Scientist: How does a small protein hold onto helices that mix greasy side chains with charged ones? The target is a type II toxin-antitoxin system RelE/ParE family toxin from Inhella sp.

Its sequence is: MSSAQGGFQVSYTRQAQDDLLRLYDFLLARARHSEDLARAQEVIDQLREHVERRLSQTPHLYRHPLGNPHLRELVVAAPGAGYVALYDITDSRKVTVIAVRHQLEDDYL

The starting 65-residue minibinder is: RRLSADEIALVEFKVAQLERAKARFGELRASGPSPDVLAEIEREFVEAHVRKHALPELRRLLAAQ

Backbone model:
């Protein structure tokens, strides 16, 4: 649900969705028990929720990565992990998430 | 009832996510974690969320598009 004052619609590219599944696969590969499976799902769900909440409300708040003035990054801190979402403000009411990576990864795919 | 492109993408993502969880749960069961009450709870959790209650509903929703 967007904020009452001009929330942005947040969409994901195919690449961003594939990135989220790759990050999920990474968490699943480390799972030993069903609690780990539930936790993996929770991490990805909370990541999506955080990204959508922040970018629907204040997408202009976050800054461009070095050397690219048209794209922006949102850092999401999570217990034991950090994630980065690369996005573009597509128009006055729309934000598109282009890629997502683990904070320790060198680059987007 | 018609879903937007973003809603379809979300449902497709959830299907993919649940399919991966189901596969990983199957691997864990096959590798032989300690069988006991915890193992039964593990099985029921994934079964309830992956097979019986979420994935079939999501697939039905996509098929109606």
């Amino acid at each position: 649900m967007s904020s009452a004052q001009g929330g942005f619609q947040v969409s994901y590219t195919r690449q961003a969705q594939d990135d989220l599944l790759r990050l999920y696969d990474f968490l699943l590969a480390r799972a030993r028990h069903s609690e780990d499976l539930a936790r993996a799902q929770e991490v990805i769900d909370q990541l999506r929720e955080h990204v959508e909440r922040r970018l629907s409300q204040t997408p202009h708040l976050y800054r461009h990565p070095l050397g690219n003035p048209h794209l922006r990054e949102l850092v999401v801190a999570a217990p034991g992990a950090g994630y980065v979402a690369l996005y573009d403000i597509t128009d006055s009411r729309k934000v598109t998430v282009i890629a997502v990576r683990h904070q320790l990864e060198d680059d987007y795919l | 009832r018609r879903l937007s492109a973003d809603e379809i993408a979300l449902v497709e993502f959830k299907v993919a996510q649940l399919e991966r969880a189901k596969a990983r749960f199957g691997e864990l069961r096959a590798s032989g974690p300690s069988p006991d009450v915890l193992a039964e709870i593990e099985r029921e959790f994934v079964e309830a969320h992956v097979r019986k209650h979420a994935l079939p509903e999501l697939r039905r929703l996509l098929a109606a598009q």

Colleague: Every structure and effect here is judged by computation, without any lab measurement. Mutations are in the binder, and the residues they touch are the target's. Each mutant is compared with the baseline, the best design so far.

Scientist: Classify Q17A/L38D/E42K/F45V for affinity: enhancing, neutral or detrimental? Only binder Q17 has a steady partner, target Y24.

Colleague: Detrimental, by prediction. A17 still touches Y24, but binder R20 loses that contact, and binder K14 loses its salt bridge to D45. The changes may disturb neighboring side chains.

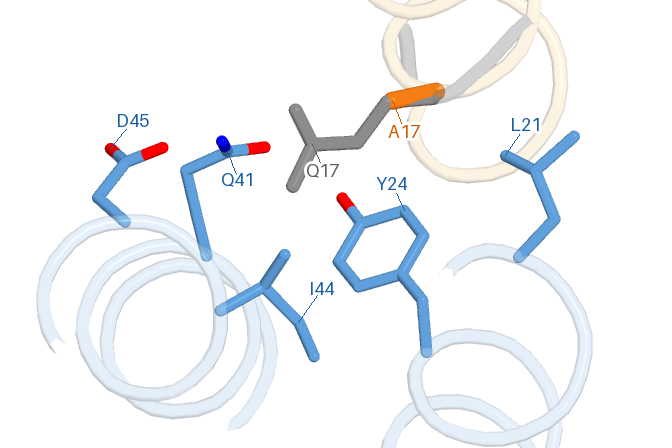
Q17A near target Y24 and D45, with the old side chain gray, the new orange and target residues blue. Each close-up shows one of several predicted models, with close polar atoms joined by dashes; the text counts only contacts that most of the models share.

Scientist: Could F13L/A16G/Q17H/L28Q cost the binder some grip? F13 rests against target Q17, L20, L21, I44 and R48, A16 against L21, binder Q17 against Y24, and binder L28 against R32 and L37.

Colleague: Yes, the predicted grip loosens greatly, leaving no reliable placement. Losing hydrophobic bulk along the first helix is a likely cause.

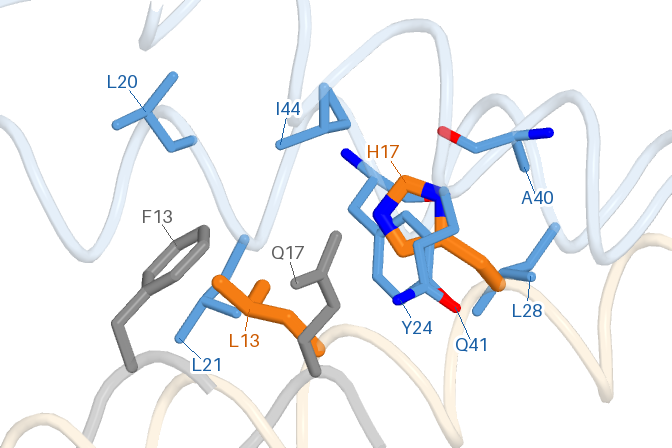
F13L/Q17H beside target L20, L21 and Y24.

Scientist: Does Q17L/R20F/R24F/E42Y improve or worsen binding? Besides Q17, it replaces R20, which pairs with target D25, and R24, which hydrogen-bonds to the target backbone at L28 and A31.

Colleague: It worsens predicted binding severely, with no credible complex. Phenylalanine can make neither arginine's polar bonds, which may explain it.

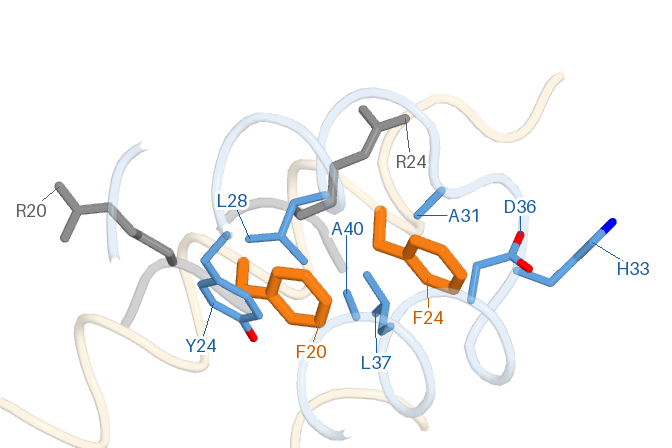
R20F/R24F near target Y24, L28 and A31.

Scientist: How would you classify D6V/L18N/R20N/F45R? D6 hydrogen-bonds to target Q9 and S11, L18 grazes Q41, and R20 lies across L21 and Y24.

Colleague: Strongly detrimental in the prediction, with the binder's position uncertain. Short, neutral asparagine cannot keep the salt bridge to target D25, though the other mutations may contribute.

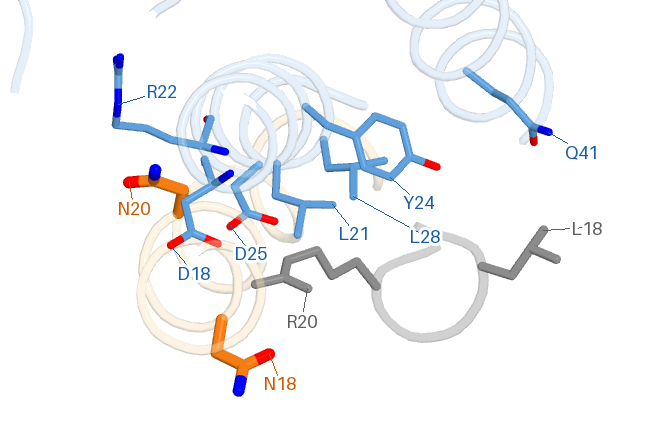
R20N/L18N near target L21, D25 and Q41.

Scientist: Could D6N/K14M/A21H/E42Q weaken the hold? Alongside D6's hydrogen bonds, K14 pairs with target D45, and A21 brushes Y24 and L28.

Colleague: Yes, the modelled hold is far weaker, and no clear arrangement emerges. Histidine may crowd the space that alanine fits.

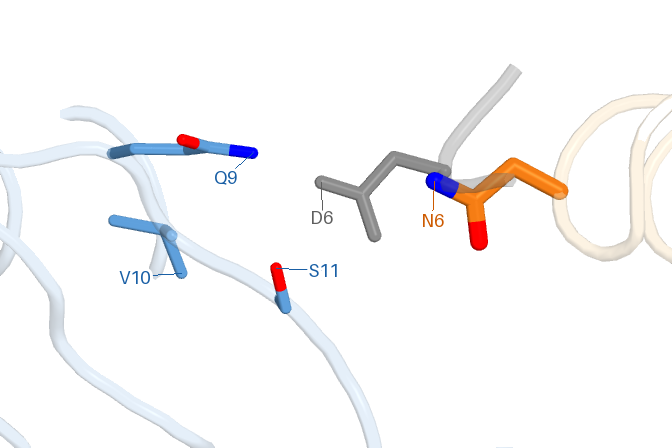
D6N beside target Q9 and S11.

Scientist: Is binding better or worse with F13M/L28F/E42L/F45D? F13 sits by target L20 and L21, and binder L28 by R32 and L37. The others lack steady partners.

Colleague: Much worse, as computed, without a trustworthy complex. Losing both original phenylalanines might cost packing at the interface and within the binder.

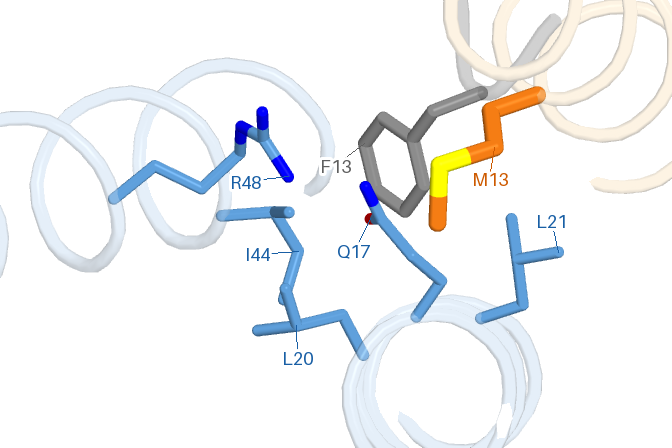
F13M among target L20, L21 and R48.

Scientist: Is K14T/Q17F/V37I/I41S enhancing, neutral or detrimental? K14 pairs with target D45 and Q17 touches Y24, while V37 and I41 make no lasting contact.

Colleague: Strongly enhancing, by prediction, so this becomes the baseline. F17 spreads over target L20, L21, Y24 and I44, and I37 reaches H33 and S34. The binder shifts, giving up K14's salt bridge and D6's hydrogen bonds. An aromatic ring covering that hydrophobic patch plausibly outweighs those losses, though no mutant isolates it.

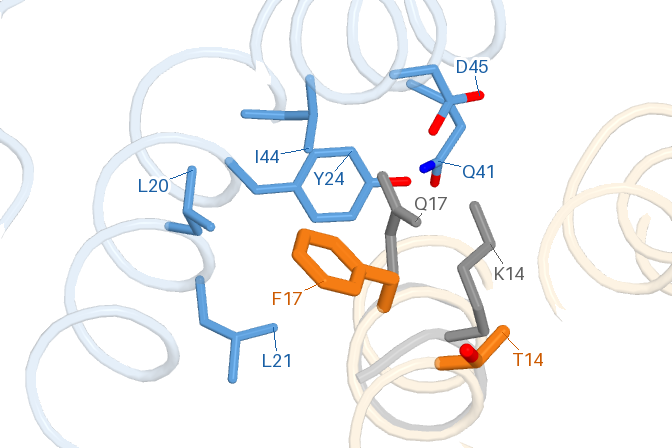
Q17F/K14T near target L20, Y24, I44 and D45.

Scientist: Could F17H/R24N/F25V/S34Q loosen this baseline's grip? F17 covers that patch, R24 holds the target backbone, F25 touches L37, and binder S34 hydrogen-bonds to H33.

Colleague: Yes, the expected grip falls sharply, and the placement is unresolved. Histidine is probably too polar for the patch, and asparagine too short to reach the backbone.

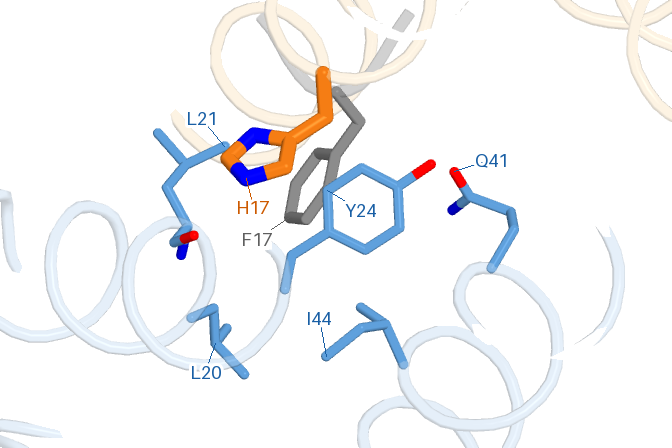
F17H among target L20, L21, Y24 and I44.

Scientist: Can you tell whether A16K/R20K/R24K/R60Q improves or worsens binding? A16 touches target L21, R20 pairs with D25, R24 holds the backbone, and R60 pairs with E52 near R48.

Colleague: It worsens predicted binding. In a shifted complex, K20 keeps the salt bridge and K24 some backbone bonds, but Q60 has no partner. K16 approaches target R14, and K24 target R32, so repulsion may contribute.

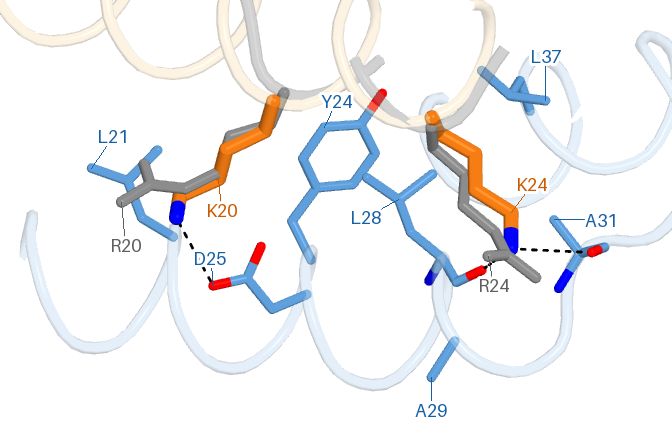
R24K/R20K near target D25, L28 and A31.

Scientist: Classify A16G/R24K/F25L/D36I. The first three positions meet target L21, the backbone around A29, and L37, respectively. D36 touches H33 and bonds to target S34's backbone.

Colleague: Very detrimental, as modelled. L25 retains L37, but G16 hardly reaches L21, K24 hydrogen-bonds only to target L28, and I36 disengages. Several small losses probably add up.

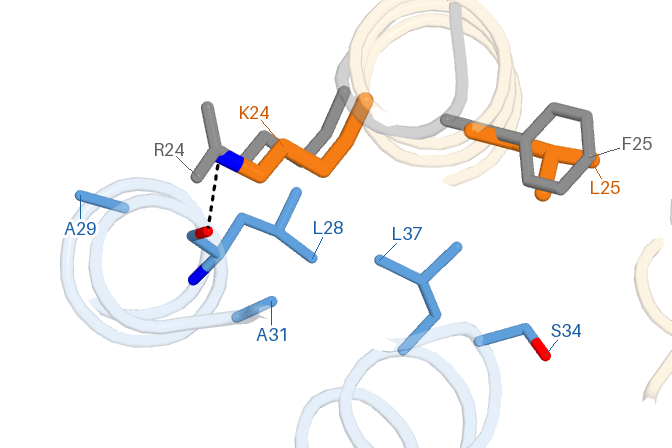
R24K/F25L beside target L28, A31 and L37.

Scientist: Might F25M/D36Y/F45D/H53Y cost some grip? F25 and F45 both lean on target L37 in this baseline, D36 meets H33 and S34, and H53 touches Q41 and E42 while bonding to D45.

Colleague: Yes, a great deal is predicted to go, with no dependable complex. Aspartate beside the target's hydrophobic L37 is one plausible cause.

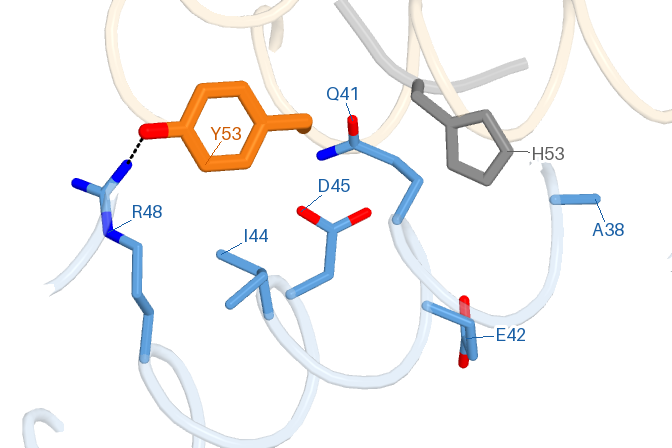
H53Y near target Q41, E42 and D45.

Scientist: Does A21L/D36S/E40A/H49F help or hurt binding? A21 skims target Y24 and L28, D36 and E40 hydrogen-bond to target S34, and H49 to Q41.

Colleague: It hurts predicted binding. The binder shifts, L21 makes only glancing contacts, and F49 lies against Q41. S36 and A40 let go of the target, and their lost hydrogen bonds may be responsible.

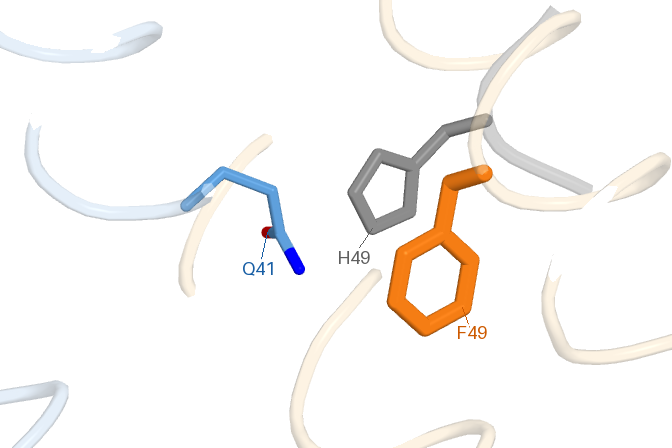
H49F beside target Q41.

Scientist: Enhancing, neutral or detrimental for L10Y/V11F/K22R/H49F? Only H49 has a steady partner, target Q41.

Colleague: Enhancing, by prediction, and it becomes the baseline. Y10 hydrogen-bonds to target R48, F49 rests on Q41, and F11 and R22 make no lasting contact. As the binder shifts, its A21, F25 and F45 gain contacts with target Y24, S34 and A38, respectively. The new bond and packing may both help. H49F also appears in the previous, poorer mutant, so it cannot simply take the credit.

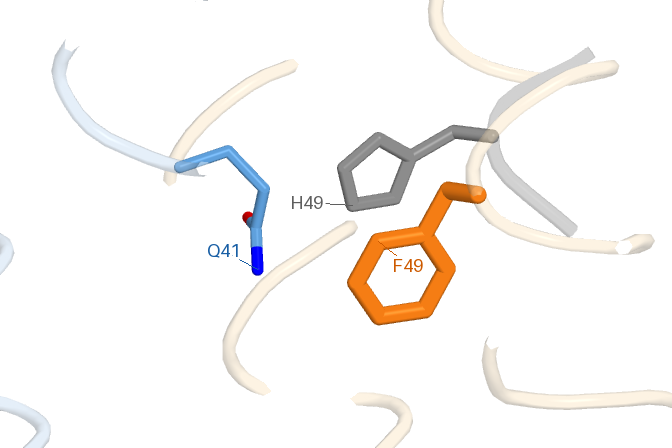
H49F against target Q41.

Scientist: Could F17L/R20W/A21V/L28Y weaken the hold? F17, R20 and A21 converge on target Y24, and binder L28 meets R32 and L37.

Colleague: Yes, the computed hold is much weaker, and the binder sits differently. L17 and V21 touch only Y24, while W20 and Y28 find no steady partner. Leucine apparently covers less of the patch than phenylalanine, and the bridge to target D25 is gone.

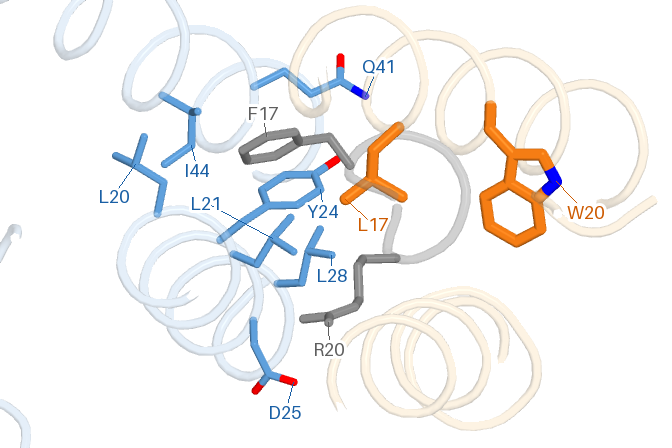
F17L/R20W near target L21, Y24 and D25.

Scientist: Does F17Q/F49H/V50E/H53K improve or worsen binding? F17 covers the patch, F49 touches target Q41, H53 bonds to D45, and V50 has no steady partner.

Colleague: Predicted binding is far worse, with no convincing placement. Returning to glutamine presumably sacrifices hydrophobic coverage, but the starting design docks with it, so other changes probably matter too.

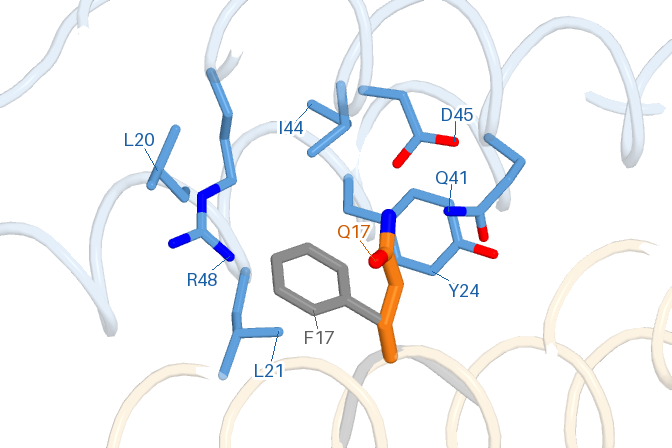
F17Q among target L20, Y24 and I44.

Scientist: How does A9F/Y10I/R20Y/R24K classify? A9 grazes target R14, Y10 bonds to R48, and the arginines hold D25 and the backbone.

Colleague: Strongly detrimental in the prediction, and too uncertain to read contacts from. Isoleucine lacks tyrosine's hydroxyl and tyrosine lacks arginine's charge, so polar links are probably lost.

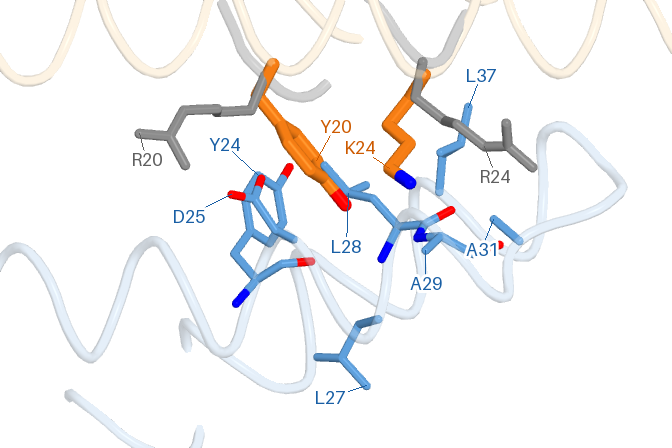
R20Y/R24K near target D25, L28 and A31.

Scientist: Could Y10L/F13L/R20K/L28I cost any grip? Y10 bonds to target R48, F13 touches Q17, L20, L21 and R48, R20 pairs with D25, and binder L28 meets R32 and L37.

Colleague: Yes, the predicted grip loosens. K20 and I28 keep their partners, but L10 loses the hydrogen bond and L13 reaches only Q17 and L21. That points tentatively to the missing aromatic side chains.

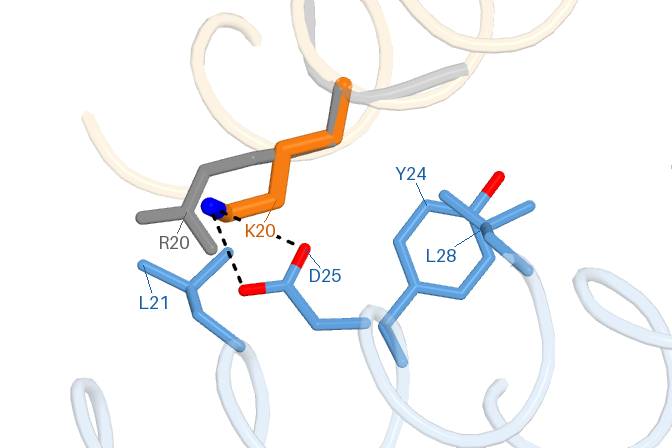
R20K beside target L21, Y24 and D25.

Scientist: Is binding better or worse with A9V/F13M/F17I/L28A? A9 skims target R14, both phenylalanines cover L20 and L21, and binder L28 meets R32 and L37.

Colleague: Far worse, as computed. V9 touches target R14 and Q17, M13 touches Y12, Q17 and L20, and I17 touches Y24 and R48, while A28 loses contact. Neither ring's replacement reaches L21, and fresh contacts, including binder D6's, apparently cannot compensate.

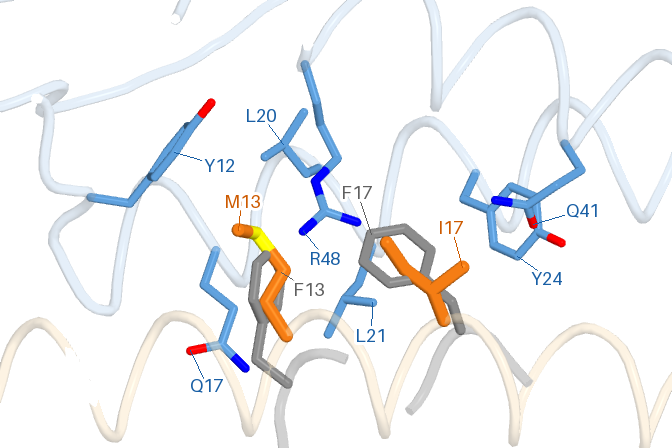
F17I/F13M among target Y12, L20, L21 and Y24.

Scientist: Classify F13Q/F17M/R20P/F49Q. F13, F17 and R20 surround target L21, and F49 rests on Q41.

Colleague: Severely detrimental, by prediction, with no reliable complex. The aromatic rings are removed, and proline probably disrupts the binder's first helix.

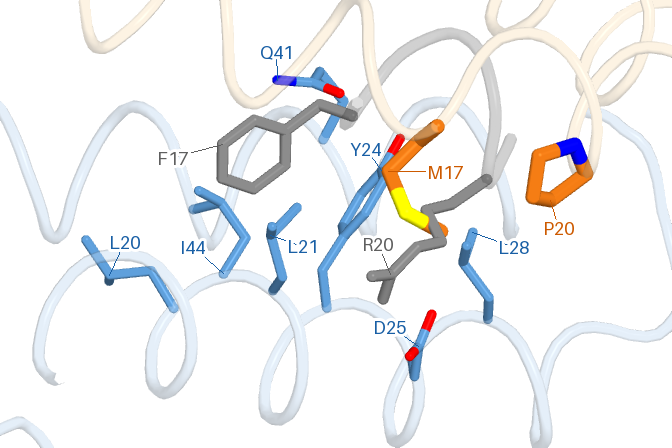
F17M/R20P near target L21, Y24 and D25.

Scientist: Which design is best overall?

Colleague: The one carrying K14T/Q17F/V37I/I41S and L10Y/V11F/K22R/H49F. Its interface is confidently modelled, and its predicted binding is far better than at the start.

Its sequence is: RRLSADEIAYFEFTVAFLERARARFGELRASGPSPDILAESEREFVEAFVRKHALPELRRLLAAQ

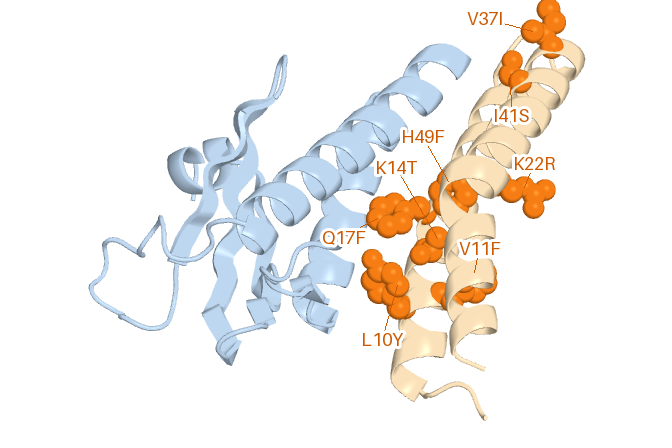
The final complex, with the target pale blue, the binder pale orange and side chains that differ from the start as orange spheres.

Scientist: So what does this target want from a binder?

Colleague: The predictions favor phenylalanines at binder positions 13 and 17 over target L20 and L21, with small alanines at 16 and 21. They favor arginine at 20 to pair with target D25, and at 24 to bond to the target backbone at L28 and A31. Hydrophobic binder residues F25, L28 and F45 gather around target L37. Elsewhere, binder Y10 bonds to R48, F49 lies on Q41, K52 pairs with D45 and E49, and H53 bonds to D45.

Because the mutations come in groups, each preference is an inference. Still, the predictions argue against smaller or polar replacements for the central phenylalanines, swapping out either arginine, charge at binder position 45, lysine close to the target's arginines, and proline in the contact helix.